Mutational analysis of an antibody Fv modelled against a polyketide cyclase/dehydrase

The starting design is an antibody Fv that sits against its target, a polyketide cyclase/dehydrase, mainly through the light chain. All structures and changes in binding described here are computed, and none has been confirmed by measurement.

Target sequence: MATVTLSESRAVPIPVEEAFDRVLAHPLPSVFRRRRLAIPPIRDVRHQDGEWGSVGQTRTIVLADGGTMRETLTSNDRPHAFGYTISEVRGPMKPLVASADGRWTFEPAGTGTRITWTWVLTPTAAGRVAMPAFGAMWRGYARQALEEVEAILLGD

Starting design: VH: QVHLVQSGAEVKEPGSSVTVSCKASGGTFSKKLISWVRQAPGQGLEWMGGILLSSGTATSAQRFQGRVTFTADESTTTVYMDLSSLRSDDTAVYYCARVAVILIGGEIVGFGGAMYSWGQGTLVTVSS VL: EIVMTQSPATLSLSSGERATLSCRASRSIDKYLAWYQQKPGQAPRLLIYDTSNLRTGFSARFAGSGSGTEFTLTISSLQSEDSAIYYCQQLNPKYPTTFGQGTKVEIK

Binder residues carry H: or L: for the heavy or light chain, and target residues have no prefix. Numbering is sequential along each chain.

CDR-L2 and the adjoining L:Tyr49 lie along the target strand from Arg10 to Val12 and reach the helix bearing Glu150 and Leu154. L:Tyr32, L:Asp50 and L:Leu91 gather around the loop at Gly110 and Thr111. From the heavy chain, H:Tyr116 rests on Ile14 and Leu154, H:Lys32 pairs with Glu18, and H:Val2 meets the C-terminal tail. Each design is compared with the reference, the best design so far.

The first design carries H:Lys32→Ser and L:Leu54→Val, and its predicted binding is improved. The serine gives up the salt bridge to Glu18 but removes a positive charge near Arg22, plausibly easing repulsion, and H:Arg98 takes over the bridge. L:Val54 keeps the backbone hydrogen bond to Arg10, while L:Thr56 gains contact with Glu147 and Ala151. Both mutations enter the reference.

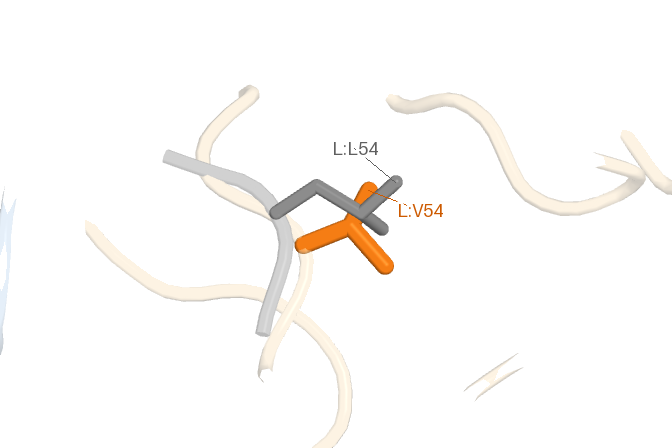
L:Leu54→Val, with the old side chain gray and the new one orange; target residues, blue in close-ups, are too distant to appear here. Throughout, dashed lines are the polar contacts of just the one model drawn; a bond that most other predictions lack is treated as absent in the text.

In the model, H:Leu53→Pro with H:Tyr116→His appears to leave the Fv far worse at binding. No reliable pose emerges. Histidine may cover the hydrophobic Ile14 and Leu154 less well than tyrosine, and proline could distort CDR-H2, although H:Leu53 has no steady target contact.

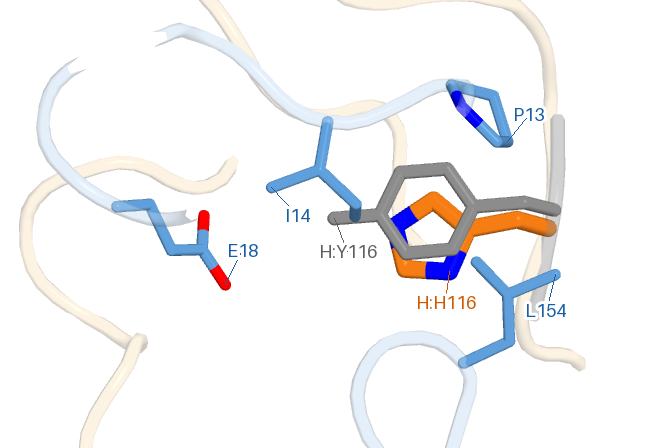
H:Tyr116→His beside Pro13, Ile14, Glu18 and Leu154.

Combining H:Ala100→Tyr, H:Tyr116→Phe and L:Val54→Leu would, on this prediction, make binding much weaker. The Fv cannot be placed with confidence, so its new contacts are unknown. In the reference, the small H:Ala100 of CDR-H3 lies against Pro15, where a tyrosine may be hard to accommodate.

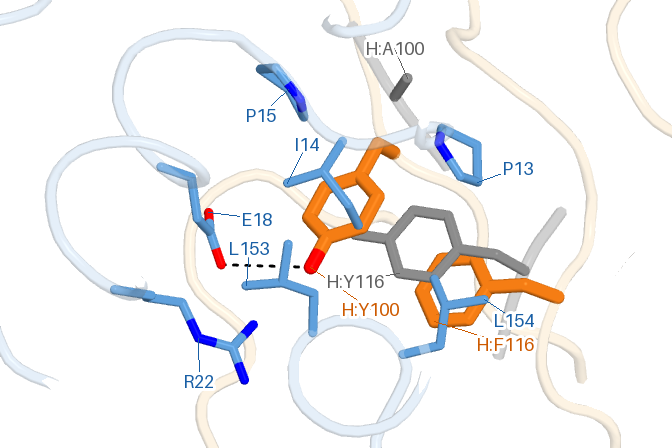
H:Ala100→Tyr and H:Tyr116→Phe near Ile14, Pro15, Glu18 and Leu154.

Under H:Phe29→Ser, H:Glu107→Val and L:Val54→Leu, the interface is expected to become neither stronger nor weaker. Neither heavy-chain position steadily touches the target before or after. L:Leu54 bonds to Arg10 through its backbone, as valine does, and L:Asp50 adds packing against Thr111 without evident benefit. The reference stands.

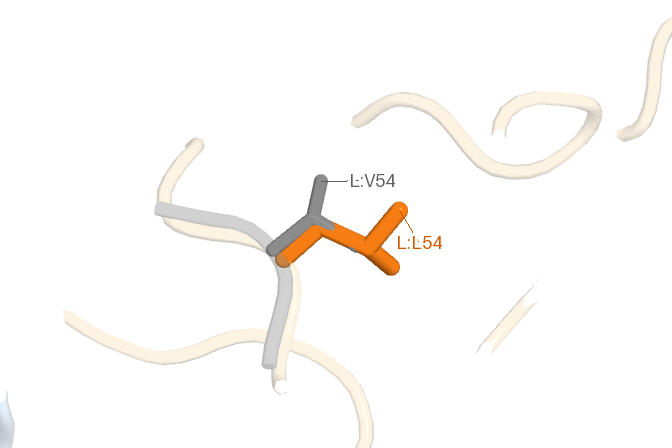
L:Val54→Leu, with no target residue near enough to draw.

With H:Phe29→Ser and L:Tyr49→His, the modelled complex seems more tightly bound. The framework histidine still lies against Ala11, Val12 and Pro13, keeping the hydrogen bond to the Ala11 backbone but losing that to Val12. H:Ser29, in CDR-H1, only grazes Glu18. Since this serine also appears in the preceding neutral design, the smaller ring is the likelier contributor, though it is not tested alone. Both mutations are carried forward.

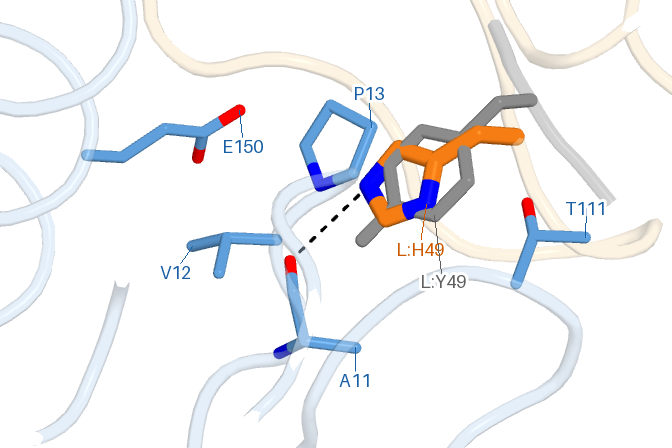
L:Tyr49→His beside Ala11, Val12 and Pro13.

The pair L:His49→Tyr and L:Lys94→Asp, compared with the new reference, is predicted to reduce affinity. Tyrosine regains the bond to Val12, but neither it nor L:Asn53 now packs against Ala11, and L:Thr56 loses Glu147. Position L:94 makes no steady contact with either charge. Close fit along the strand may therefore matter more than an extra hydrogen bond.

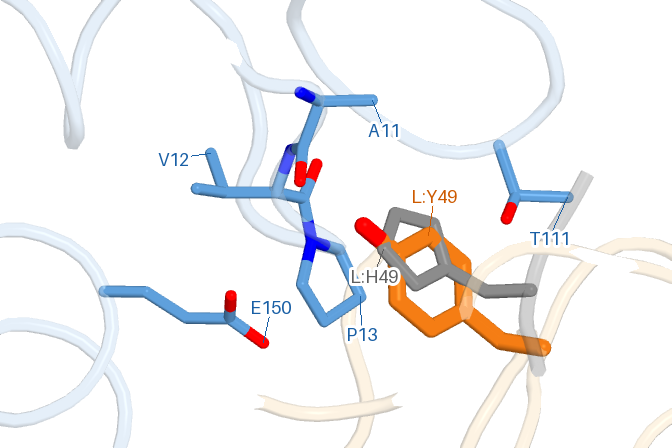
L:His49→Tyr with Ala11, Val12, Pro13, Thr111 and Glu150.

For the design with H:Tyr116→Trp, L:Tyr32→Glu and L:Asp50→Gln, computed binding is severely impaired. Tryptophan adds Pro13 to its hydrophobic contacts, but L:Glu32 merely brushes Gly110, where tyrosine covered both Gly110 and Thr111. L:Gln50 likewise trades packing at Gly110 for glancing contact with Ala109 and Gly110. The pose shifts, parting L:Asn53 from Ala11 and L:Thr56 from Glu147. Long polar side chains seem a poor match for this loop.

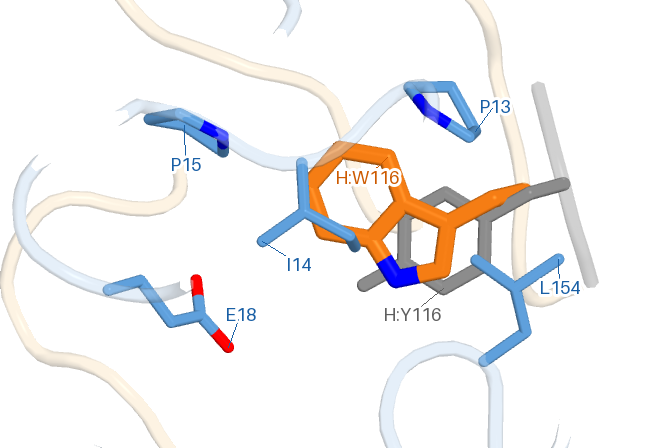
H:Tyr116→Trp among Pro13, Ile14, Pro15 and Leu154.

Together, L:Asp50→Val, L:Arg55→His and L:Thr56→Met appear in the model to make a much poorer binder, with no dependable pose. All alter CDR-L2 contacts. In the reference, L:Asp50 touches Gly110, L:Arg55 lies on Leu154 and forms a salt bridge with Asp156, and L:Thr56 nestles against Glu147, Glu150 and Ala151. A shorter, mostly neutral histidine would probably lose the bridge, and methionine may crowd the helix.

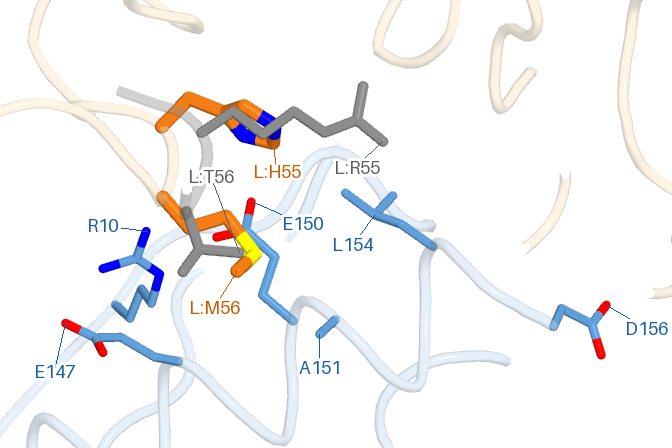
L:Thr56→Met and L:Arg55→His near Glu147, Glu150, Ala151, Leu154 and Asp156.

Introducing H:Tyr116→Phe and L:Asn53→Asp would, by prediction, weaken binding. Phenylalanine still covers Ile14 and Leu154, and aspartate still meets Ala11, so the contacts do not explain the loss. Either the missing hydroxyl or the new charge could be responsible.

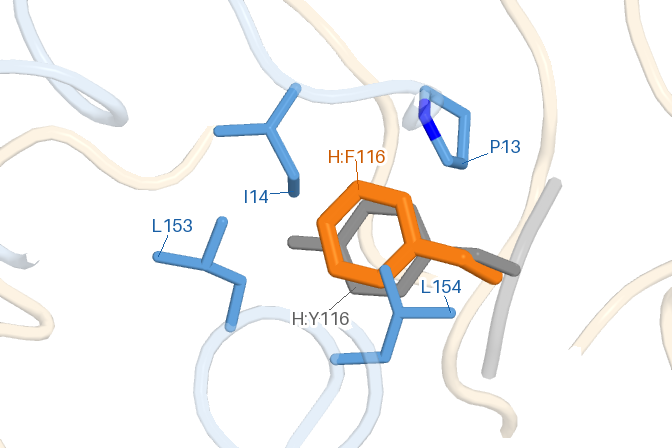
H:Tyr116→Phe beside Pro13, Ile14, Leu153 and Leu154.

Under H:Val101→Tyr, H:Ile102→Val and L:Asn53→Asp, the interface is expected to weaken. Tyrosine turns a faint contact with Pro15 into packing, while H:Val102 retains Thr111 and L:Asp53 retains Ala11. The aspartate is shared with the previous design, suggesting, without isolating the effect, a cost to placing charge against the nonpolar Ala11.

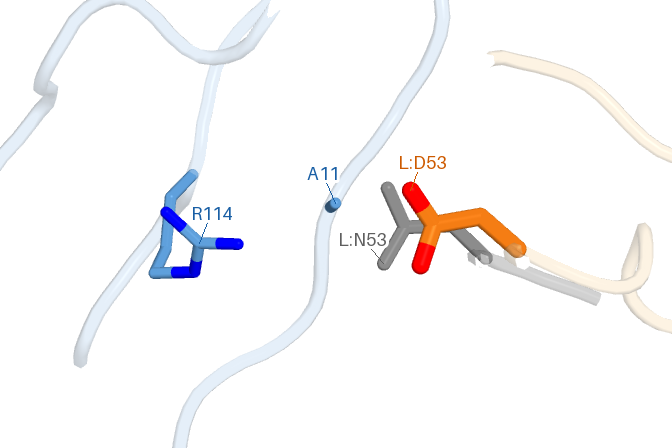
L:Asn53→Asp with Ala11 and Arg114.

With H:Ala100→Trp and L:His49→Val, the predicted complex seems far more loosely bound, and its arrangement is uncertain. Tryptophan puts a large ring where alanine meets Pro15, and a valine side chain cannot reproduce the histidine's hydrogen bond to Ala11. Either could unseat the Fv.

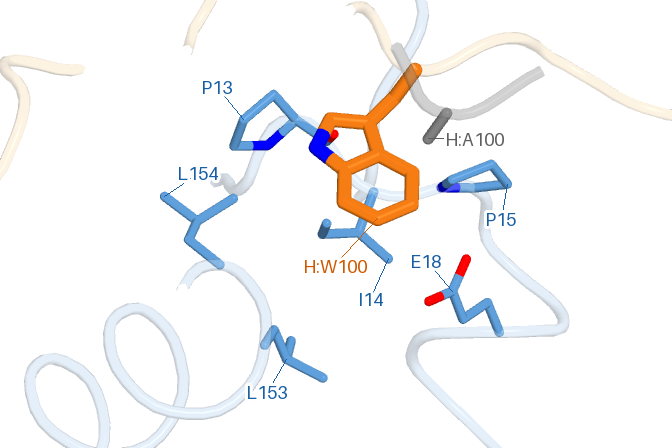
H:Ala100→Trp near Pro13, Ile14, Pro15 and Glu18.

The combination of H:Tyr116→Thr, L:His49→Tyr and L:Val54→Leu is predicted to reduce affinity sharply relative to the reference. Threonine touches Pro13 and Leu154 but no longer Ile14, while L:Leu54 keeps the bond to Arg10. As in the earlier return to L:Tyr49, the Val12 bond and the packing of L:Asp50 on Thr111 appear, while L:Asn53 loses Ala11 and L:Thr56 loses Glu147. The larger penalty here may reflect the missing ring at H:116.

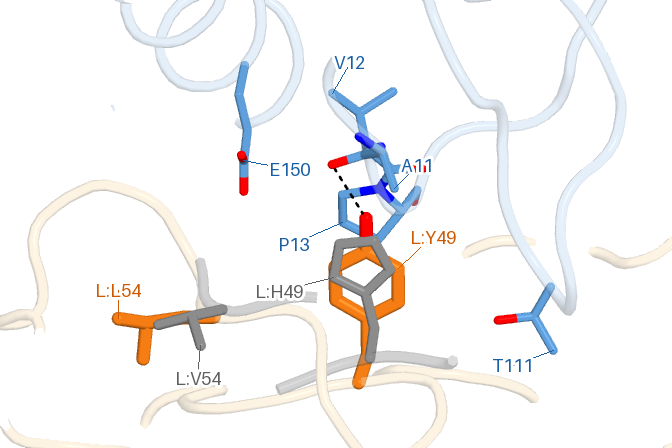
L:His49→Tyr and L:Val54→Leu with Ala11, Val12, Pro13 and Glu150.

In the design carrying L:Tyr32→Asn and L:Leu91→Phe, modelled binding is impaired. Phenylalanine preserves the CDR-L3 contact with Thr111, but asparagine scarcely reaches that residue and leaves Gly110. As with glutamate at L:32, the likely cost is the loss of a flat ring, which can lie close against a glycine-containing loop.

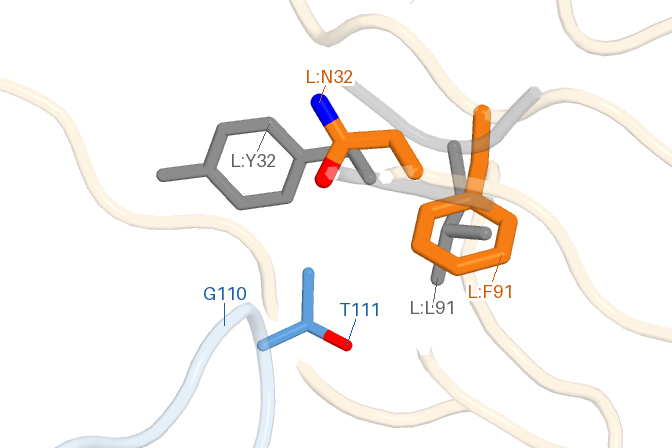
L:Tyr32→Asn and L:Leu91→Phe beside Gly110 and Thr111.

In the model, H:Ala100→Phe, L:Ile29→Val and L:Pro96→Ser appear to leave the Fv worse at binding. Phenylalanine extends beyond Pro15 to Ile14 and Glu18, and new hydrogen bonds link H:Ser29 to Glu18 and the H:Gly113 backbone to Thr111. However, H:Tyr116 loses Ile14, suggesting that the rings compete for one surface. The light-chain positions have no steady target contact before or after, though indirect effects remain possible.

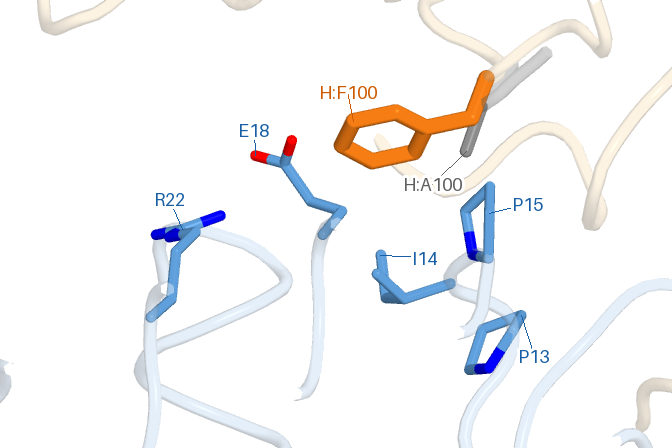
H:Ala100→Phe near Ile14, Pro15 and Glu18.

Pairing L:Asn53→Asp with L:Arg55→Trp would, on this prediction, make binding much weaker. No trustworthy pose is found. Tryptophan cannot replace the arginine's salt bridge to Asp156, which may explain why this design fares worse than the others that place aspartate beside Ala11.

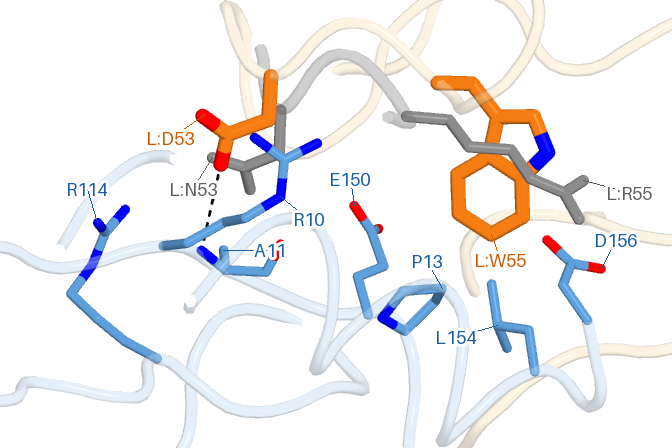
L:Arg55→Trp and L:Asn53→Asp with Ala11, Arg114, Leu154 and Asp156.

Under H:Val101→Pro, H:Leu103→Arg and H:Gly110→Pro, the interface is expected to become stronger. The contacts offer no explanation: H:Pro101 skims Pro15 as valine did, and the other positions still lack steady contact. Prolines restrict backbone motion and might hold CDR-H3 in a suitable shape, but their effect cannot be separated from the arginine's. This design becomes the reference.

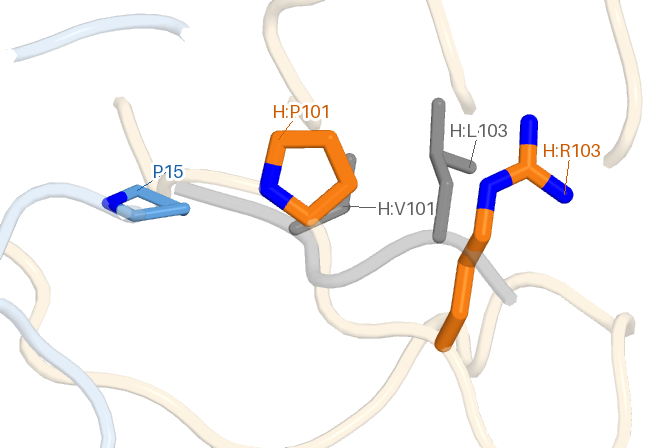
H:Val101→Pro and H:Leu103→Arg with Pro15.

With H:Leu52→Ser and L:Thr51→Ala, the modelled complex seems more loosely bound. Neither position engages the target steadily in either form, so the cause may be indirect, perhaps reduced support for CDR-H2 or CDR-L2.

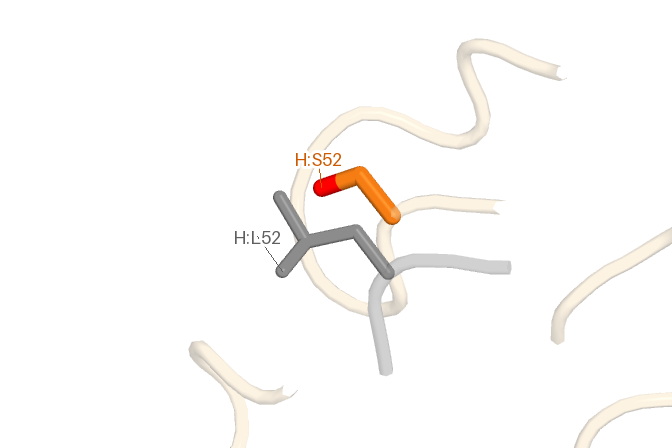
H:Leu52→Ser, with no target residue close enough to show.

The best design overall thus carries H:Phe29→Ser, H:Lys32→Ser, H:Val101→Pro, H:Leu103→Arg, H:Gly110→Pro, L:Tyr49→His and L:Leu54→Val. Its predicted binding is far better than that of the starting design, and its interface is modelled with moderate confidence.

Final design: VH: QVHLVQSGAEVKEPGSSVTVSCKASGGTSSKSLISWVRQAPGQGLEWMGGILLSSGTATSAQRFQGRVTFTADESTTTVYMDLSSLRSDDTAVYYCARVAPIRIGGEIVPFGGAMYSWGQGTLVTVSS VL: EIVMTQSPATLSLSSGERATLSCRASRSIDKYLAWYQQKPGQAPRLLIHDTSNVRTGFSARFAGSGSGTEFTLTISSLQSEDSAIYYCQQLNPKYPTTFGQGTKVEIK

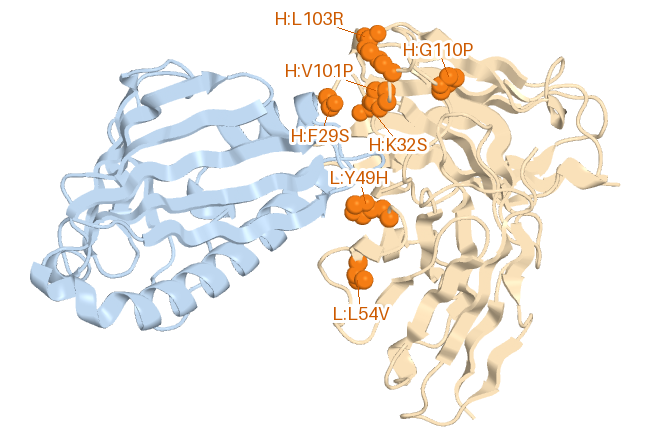
The final complex, with the target pale blue, the binder pale orange and side chains that differ from the start as orange spheres.

Against this target, the predictions favor an interface centred on CDR-L2 and its neighbours. Along the strand, they favor a compact, hydrogen-bonding ring at L:49 and neutral asparagine at L:53, while L:54 contributes through its backbone. At the helix and tail, they favor a small threonine at L:56 and arginine at L:55, which offers a nonpolar stem to Leu154 and a charge to Asp156. The Gly110–Thr111 loop is best served by an aromatic L:Tyr32, a short, hydrogen-bonding L:Asp50, and the aliphatic L:Leu91 and H:Ile102. The hydrophobic surface of Ile14, Pro15 and Leu154 suits tyrosine at H:116 with alanine at H:100. Less positive charge near Arg22 and prolines in CDR-H3 may also help.

The predictions disfavor aromatic bulk at H:100, aspartate at L:53, and replacement of H:Tyr116, L:Tyr32 or L:Arg55, even in designs that gain other contacts. Because every design changes several residues together, each of these preferences remains an inference.